Antibody Fv mutations against a DUF4156 domain-containing protein

An arginine near the target's C-terminus lay against a leucine of the starting antibody's heavy chain and formed a salt bridge with a heavy-chain aspartate. The target was a DUF4156 domain-containing protein from unclassified Betaproteobacteria. Nothing was tested in an assay; all structures and effects on binding were model predictions.

Target sequence: MYKVIPAVCLLLLSACAEPARTADSVRITFRSPGEFCEGTGRSIAIERYNMKSKGGALKEALERNNGVPVIDAITRAVYGSESKSETQAAAVGTKACLNYFRGR

Starting design: VH: EVQLVESGGGLVQPGGSLRLSCAASGFTISDSAMHWVRQAPGKGLEWVARIDTDEDDTRYADSVKGRFTISADTSKNTAYLQMNSLRAEDTAVYYCAREPQLDDDTDEYKSYWGQGTLVTVSS VL: DIQMTQSPSSLSASVGDRVTITCRASQDIGIYGLLGLAWYQQKPGKAPKLLIYWASLLASGVPSRFSGSGSGTDFTLTISSLQPEDFATYYCQQDLYYRWTFGQGTKVEIK

Predicted starting complex, target first:
Amino acid sequence: MYKVIPAVCLLLLSACAEPARTADSVRITFRSPGEFCEGTGRSIAIERYNMKSKGGALKEALERNNGVPVIDAITRAVYGSESKSETQAAAVGTKACLNYFRGR
Amino acid sequence: EVQLVESGGGLVQPGGSLRLSCAASGFTISDSAMHWVRQAPGKGLEWVARIDTDEDDTRYADSVKGRFTISADTSKNTAYLQMNSLRAEDTAVYYCAREPQLDDDTDEYKSYWGQGTLVTVSS
Amino acid sequence: DIQMTQSPSSLSASVGDRVTITCRASQDIGIYGLLGLAWYQQKPGKAPKLLIYWASLLASGVPSRFSGSGSGTDFTLTISSLQPEDFATYYCQQDLYYRWTFGQGTKVEIK
């Protein structure tokens, strides 16, 4: 049985060149677009799915994105999907995020 | 190999027009957003315009809005900048650039720019 | 629109020196702001070359003596040991709202 904990590896690997952060500061870094898409991008997809499930309009969801194109791509993919669960929406959104950075 | 080649620059009088071309090779321009960036002599970089042909989306800097039009002909793999009502302050080297993206095969984040074409607006 | 202000406008340094260039964004847009923060190098007569994206990630083929950091409104580019080929002008760039905004540039001269 295997277990890959991307979040733990991400945190450890993201901080490889830096000491442990103090309690008073937060420093967010990413080692790659893939790391972003599999972590933060995936979480955004779930949030937008929940907005859609509660009857939220796409326009309102896009306004929350502050004009960030990759977040718009995730949002449009989730709203345009037939996802029935957070897991399905996360997969849709993560794929859209990766495709955005690859020019697809 | 990805290459961008600008052409169409030259000397023009104030109020005149020019059309710049950016011929792309090594990739299909419908796969990436394309940009124009200019640099006046001895000055810094100034973004001018963006086109995304898949989204039918164009964006302009306020300094050129209403006077410049970005477009693309995907059958010729070429982006264009139509510049009308030219002013002396439009004098610059004009670069086209592909929006940076990951390379499919290497996962390397790459940016490509042309070598620029000079536009001189002078009487 | 977000404006980007660099300092210094120019500097002179010797080979081997540590050089730091700063860039300030006119507003803080949270963690998403760093997703669009880049640094470019431009040598005379050449097109700009991407060095750093997402504030801190090295672009393809960029030497490890270049590094970037920052968050919020304040960002830095550092050259840990300046080399003769690093004579150039450096620009920060914000890539948000489907448009690019460049800083005014910092000219680095090698003594």

Binder residues are labelled heavy or light, and numbering runs sequentially along each chain rather than following an antibody scheme.

Round 1. Heavy Gln101Val changed a CDR-H3 residue that grazed target Phe101, Arg102 and Gly103. When assessed, the binder was predicted to perform like the starting design, and the mutation was not kept. The valine rested against target Arg102, apparently adding little.

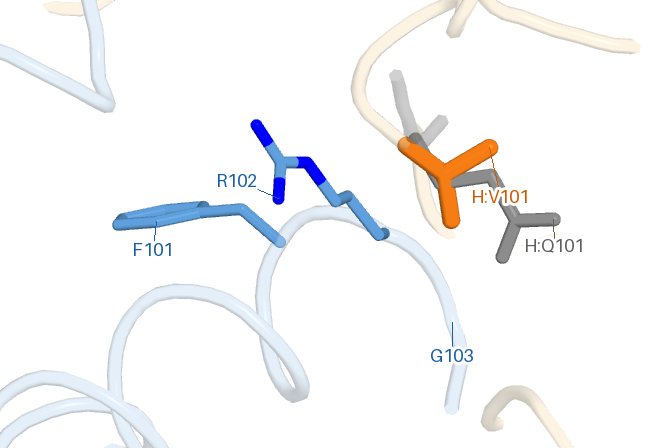
Heavy Gln101Val with target Phe101, Arg102 and Gly103, showing the old side chain in gray, the new one in orange and target residues in blue. Here and below, any dashes link polar atoms that lie close in one sampled model; the text counts only contacts that most of the models share.

Round 2. Heavy Gln101Glu altered the same lightly engaged glutamine, while heavy Thr106Asp changed a CDR-H3 residue with no lasting target contact. With the starting design as the baseline, the pair lowered predicted affinity and was dropped. The variant could not be placed reliably. Extra negative charge may have disturbed an already acidic loop.

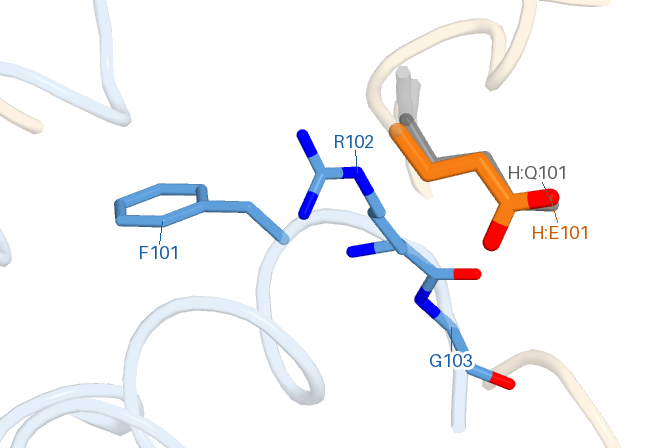
Heavy Gln101Glu with target Phe101, Arg102 and Gly103.

Round 3. Heavy Leu102Val was combined with light Tyr98Lys. The CDR-H3 leucine had touched target Pro33, Phe101 and Arg102, bonding backbone to backbone with Phe101; the CDR-L3 tyrosine had covered target Pro69 and hydrogen-bonded to target Asp72. Compared with the starting design, the pair was predicted to reduce affinity and was discarded. No dependable complex emerged, and lost packing at either position could have been responsible.

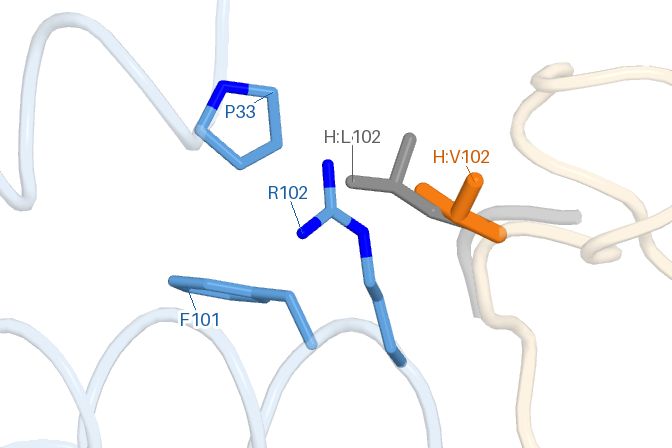
Heavy Leu102Val, overlaid on the earlier pose, with target Pro33, Phe101 and Arg102.

Round 4. Light Leu34Met changed a CDR-L1 residue that just reached target Ile28. The modelled binder ended up binding about as well as before, so leucine stayed. The methionine lay against target Phe30, probably an even trade between similar hydrophobic side chains.

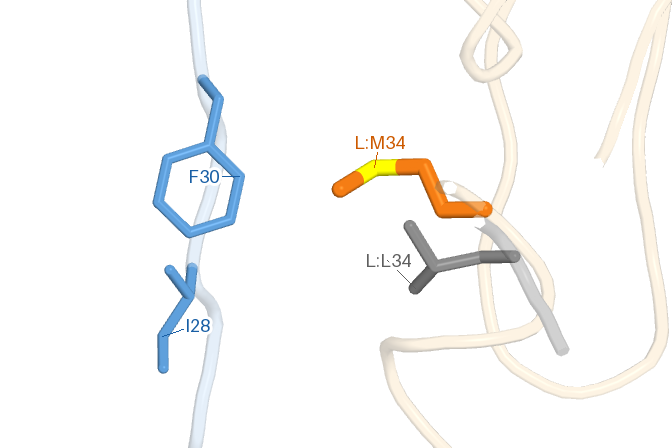
Light Leu34Met with target Ile28 and Phe30.

Round 5. Light Tyr97Gln and light Tyr98Lys replaced adjacent CDR-L3 aromatics. The first had touched target Asn66 and Gly67, with a backbone hydrogen bond to Gly67; the second had engaged target Pro69 and Asp72. The pair seemed to hurt predicted binding and was set aside. The pose was uncertain, but flexible polar side chains plausibly covered this surface less well than rings.

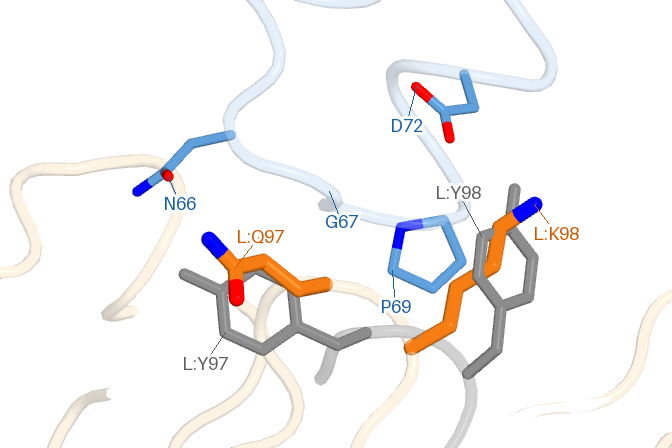
Light Tyr97Gln and Tyr98Lys with target Asn66, Gly67, Pro69 and Asp72.

Round 6. Light Leu57Asn changed a CDR-L2 residue that lay against target Phe30 and Arg31. On assessment, the binder was predicted to far outperform the starting design and became the best design so far. The asparagine hydrogen-bonded to the backbone of target Arg31, and the binder repositioned. Salt bridges formed from heavy Glu55 to target Arg76 and from light Asp28 to target Arg27, while heavy Gln101 settled against target Gly103. Light Ile31 left target Ile28, and light Leu35 and Trp54 left target Phe36. An amide likely suited the exposed backbone, though the gain may have owed as much to the new pose.

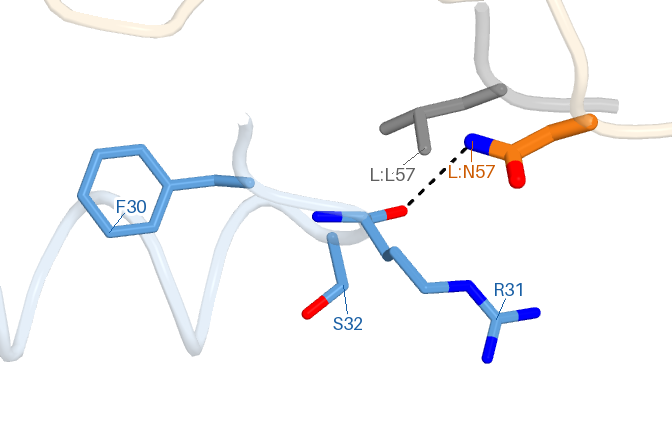
Light Leu57Asn with target Phe30, Arg31 and Ser32.

Round 7. Heavy Gln101Val was tried again, with the glutamine now resting on target Arg102 and Gly103. Against the best design so far, it sharply lowered predicted affinity and was dropped. The valine only brushed target Phe101 and Gly103, and the binder moved. Light Tyr32 and Leu35 reached target Phe36, but light Asp28, Tyr32 and Gly33 lost their polar links to target Arg27, Asn66 and Phe30, respectively. The glutamine, replaceable in round 1, apparently helped support the newer pose.

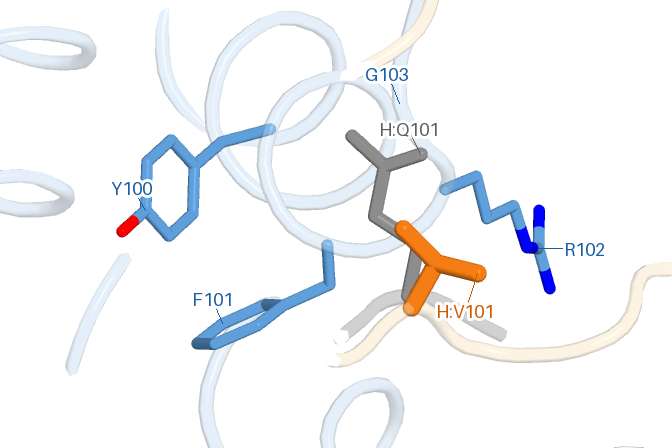
Heavy Gln101Val with target Tyr100, Phe101, Arg102 and Gly103.

Round 8. Light Trp54Tyr came with light Tyr98Met. The CDR-L2 tryptophan had spanned target Phe30 through Pro33 and Phe101; the tyrosine had touched target Gly67, Pro69 and Asp72, hydrogen-bonding to the last. Compared with the best design so far, the pair was predicted to reduce affinity greatly and was rejected. No trustworthy pose was found. The smaller ring, the missing hydroxyl or both may have mattered.

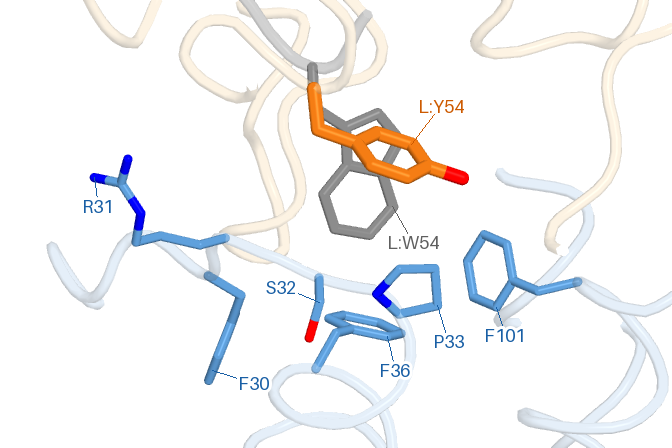
Light Trp54Tyr with target Phe30, Arg31, Ser32, Pro33, Phe36 and Phe101.

Round 9. Light Asp28Asn changed the CDR-L1 residue salt-bridged to target Arg27. The modelled binder ended up binding far worse, so aspartate stayed. The asparagine held no stable contact and light Tyr32 left target Thr40, although heavy Tyr109 reached target Pro33 and light Trp54 reached target Phe36. Since aspartate and asparagine are similar in shape, the lost charge was the likely cause.

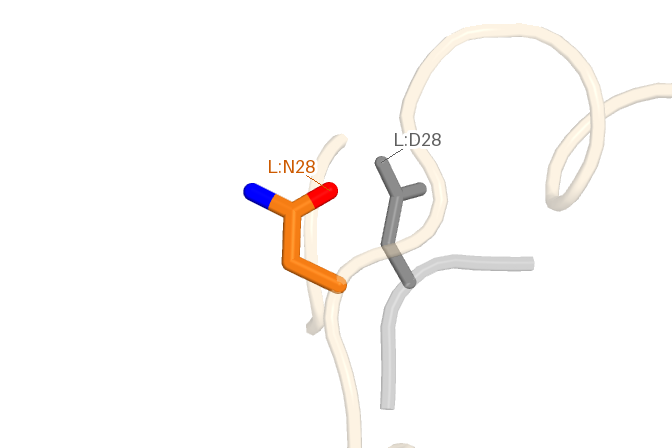
Light Asp28Asn, with the earlier binder overlaid on the new pose.

Round 10. Heavy Glu99Gln changed a CDR-H3 residue hydrogen-bonded to target Tyr100. It seemed to help predicted binding and was carried forward. The glutamine only skimmed that tyrosine, heavy Glu55 lost its salt bridge to target Arg76, and light Tyr32 left target Thr40. These contacts did not explain the gain; a neutral amide may have been less costly to bury.

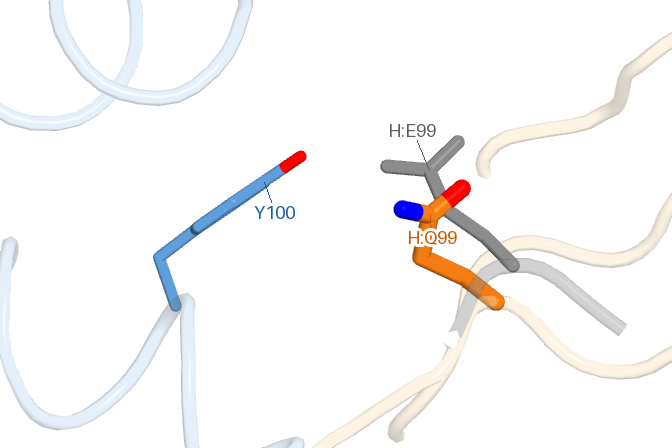
Heavy Glu99Gln with target Tyr100.

Round 11. Heavy Asp103Ser changed a CDR-H3 residue at the fringe of target Arg102. When assessed, the binder was predicted to perform like the best design so far, and the mutation was not retained. The serine stayed equally peripheral, and nearby heavy-chain contacts rearranged around target Pro33 and Phe101 through Gly103. This aspartate apparently contributed little.

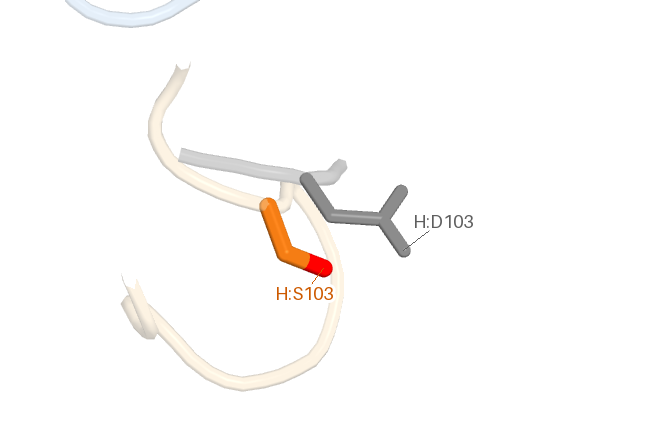
Close-up of heavy Asp103Ser.

Round 12. Light Ile31Met in CDR-L1 and light Tyr97Lys in CDR-L3 changed residues that both leaned on target Val68. With the best design so far as the baseline, they greatly lowered computed affinity and were discarded. The methionine found no consistent partner, while the lysine bonded backbone to backbone with target Gly67. The binder shifted, gaining contacts at target Phe30, Phe36 and Thr40 but losing the same CDR-L1 polar links as in round 7. Packing around target Val68 may have helped hold that loop in place.

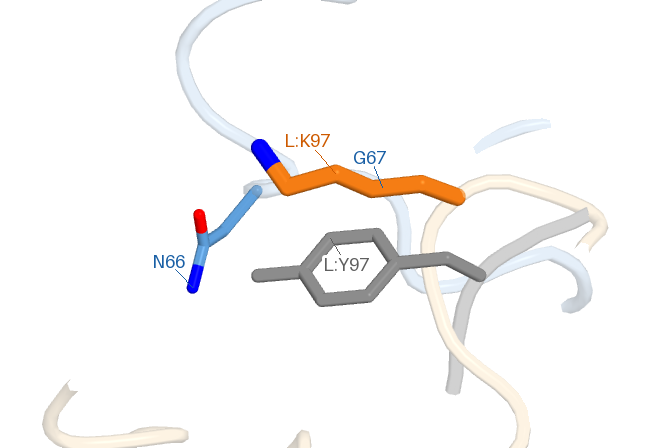
Light Tyr97Lys with target Asn66 and Gly67, the earlier binder overlaid on the new pose.

Round 13. Light Gly30Glu changed a CDR-L1 residue whose backbone hydrogen-bonded to target Arg27. Compared with the best design so far, it was predicted to preserve affinity and was not adopted. The glutamate lay along target Arg27, formed a salt bridge with it and hydrogen-bonded to target Thr29; the heavy chain also gained packing. The cost of desolvating and ordering the side chain may have cancelled these additions.

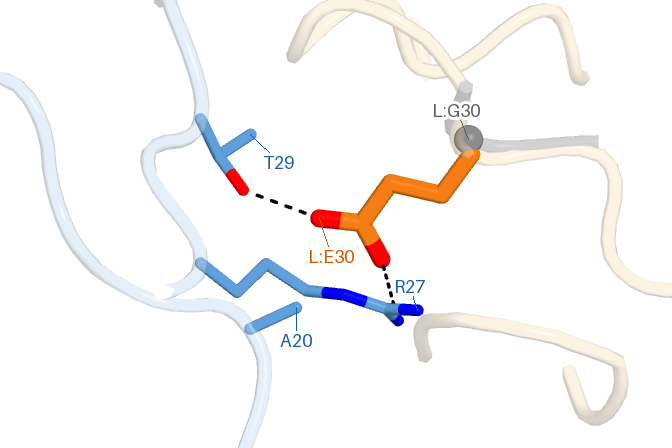
Light Gly30Glu with target Ala20, Arg27 and Thr29.

Round 14. Heavy Asp107Leu changed a CDR-H3 residue salt-bridged to target Arg102. The modelled binder ended up binding far worse, and the mutation was dropped. No reliable arrangement emerged, plausibly because leucine could not complement the arginine's charge.

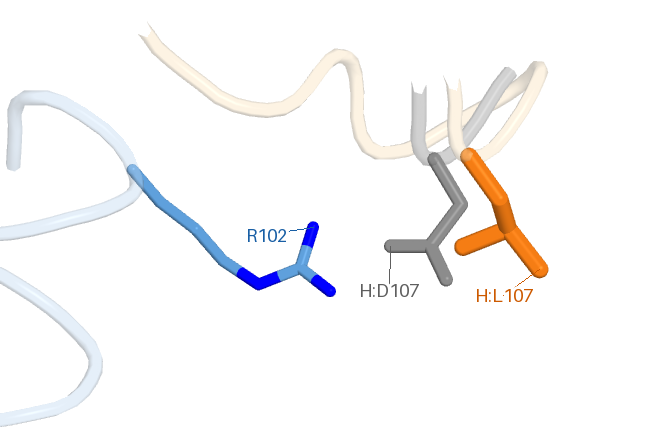
Heavy Asp107Leu, overlaid on the earlier pose, with target Arg102.

Round 15. Heavy Asp31Ser was paired with light Leu34Ile. The CDR-H1 aspartate had grazed target Gly103 and Arg104, and the leucine by now rested on target Phe36. The pair seemed to help predicted binding and was carried forward. The serine hydrogen-bonded to the backbone of target Gly103 and lay against target Arg104, the isoleucine stayed on target Phe36, and heavy Glu55 regained its salt bridge to target Arg76. A small hydroxyl may have fitted the target's tail better, but neither mutation was tested alone.

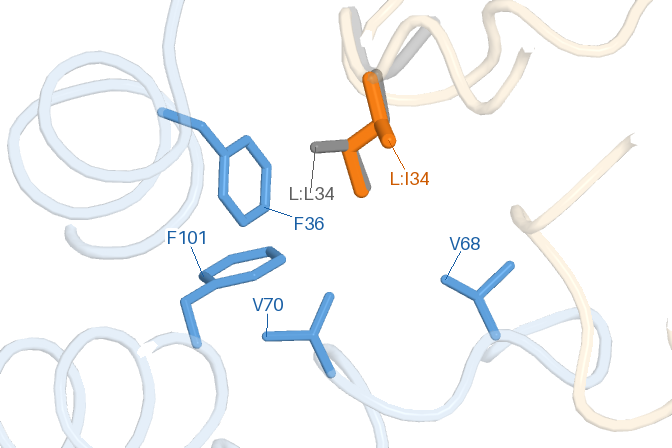
Light Leu34Ile with target Phe36, Val68, Val70 and Phe101.

Round 16. Light Gly33Glu changed a CDR-L1 residue bonded backbone to backbone with target Phe30. On assessment, the binder was predicted to underperform the best design so far, so glycine stayed. The glutamate touched target Ile28 and Phe30 and hydrogen-bonded to target Thr40. However, the backbone bond disappeared, as did light Tyr32's bond to target Asn66 and heavy Glu55's packing against target Arg76. Glycine probably let the backbones approach more closely.

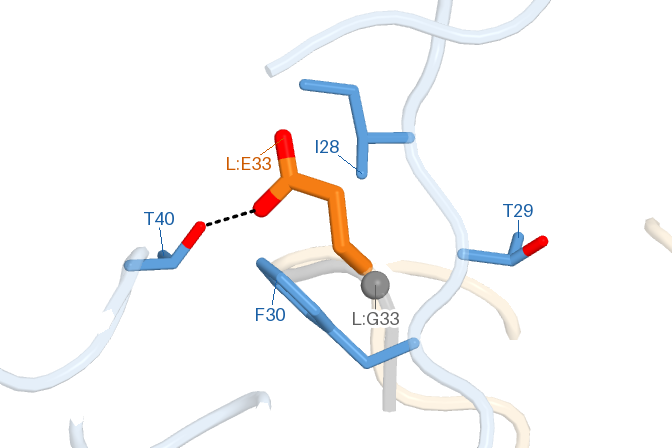
Light Gly33Glu with target Ile28, Thr29, Phe30 and Thr40.

The best design overall came from round 15 and carried heavy Asp31Ser, heavy Glu99Gln, light Leu34Ile and light Leu57Asn. It was predicted to bind far better than the starting design, with a confidently modelled interface.

Final design: VH: EVQLVESGGGLVQPGGSLRLSCAASGFTISSSAMHWVRQAPGKGLEWVARIDTDEDDTRYADSVKGRFTISADTSKNTAYLQMNSLRAEDTAVYYCARQPQLDDDTDEYKSYWGQGTLVTVSS VL: DIQMTQSPSSLSASVGDRVTITCRASQDIGIYGILGLAWYQQKPGKAPKLLIYWASNLASGVPSRFSGSGSGTDFTLTISSLQPEDFATYYCQQDLYYRWTFGQGTKVEIK

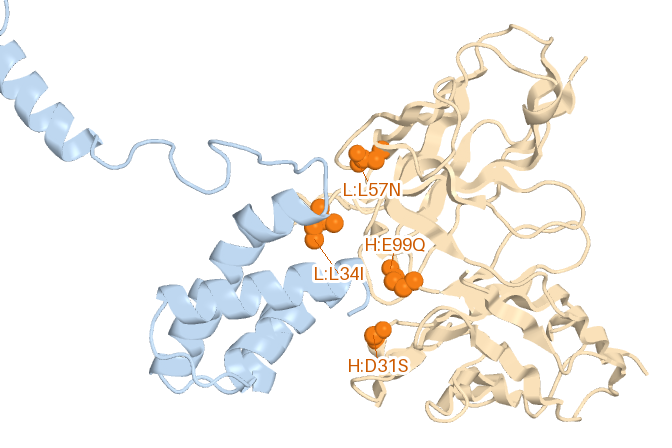
The final complex, with the target in pale blue, the binder in pale orange and side chains that differ from the start as orange spheres.

The predictions favored acidic side chains paired directly with target arginines, especially light Asp28 with target Arg27 and heavy Asp107 with target Arg102. Elsewhere they favored neutral polar residues: asparagine at light 57 against the target backbone, glutamine at heavy 99 and, in the later pose, glutamine at heavy 101. Serine at heavy 31 and isoleucine at light 34 were favored as a pair.

The favored designs also kept aromatic or aliphatic packing: light Trp54 and heavy Leu102 around target Pro33, light Ile31 and Tyr97 on target Val68, and light Tyr98 on target Pro69. These were only mutated in pairs, so their individual importance remained uncertain. The predictions argued against neutralizing light Asp28 or heavy Asp107, putting lysine in place of the CDR-L3 tyrosines, and replacing light Gly33 with glutamate. Added contacts alone were a poor guide to predicted affinity, particularly when CDR-L1 lost its polar links to target Arg27, Phe30 or Asn66.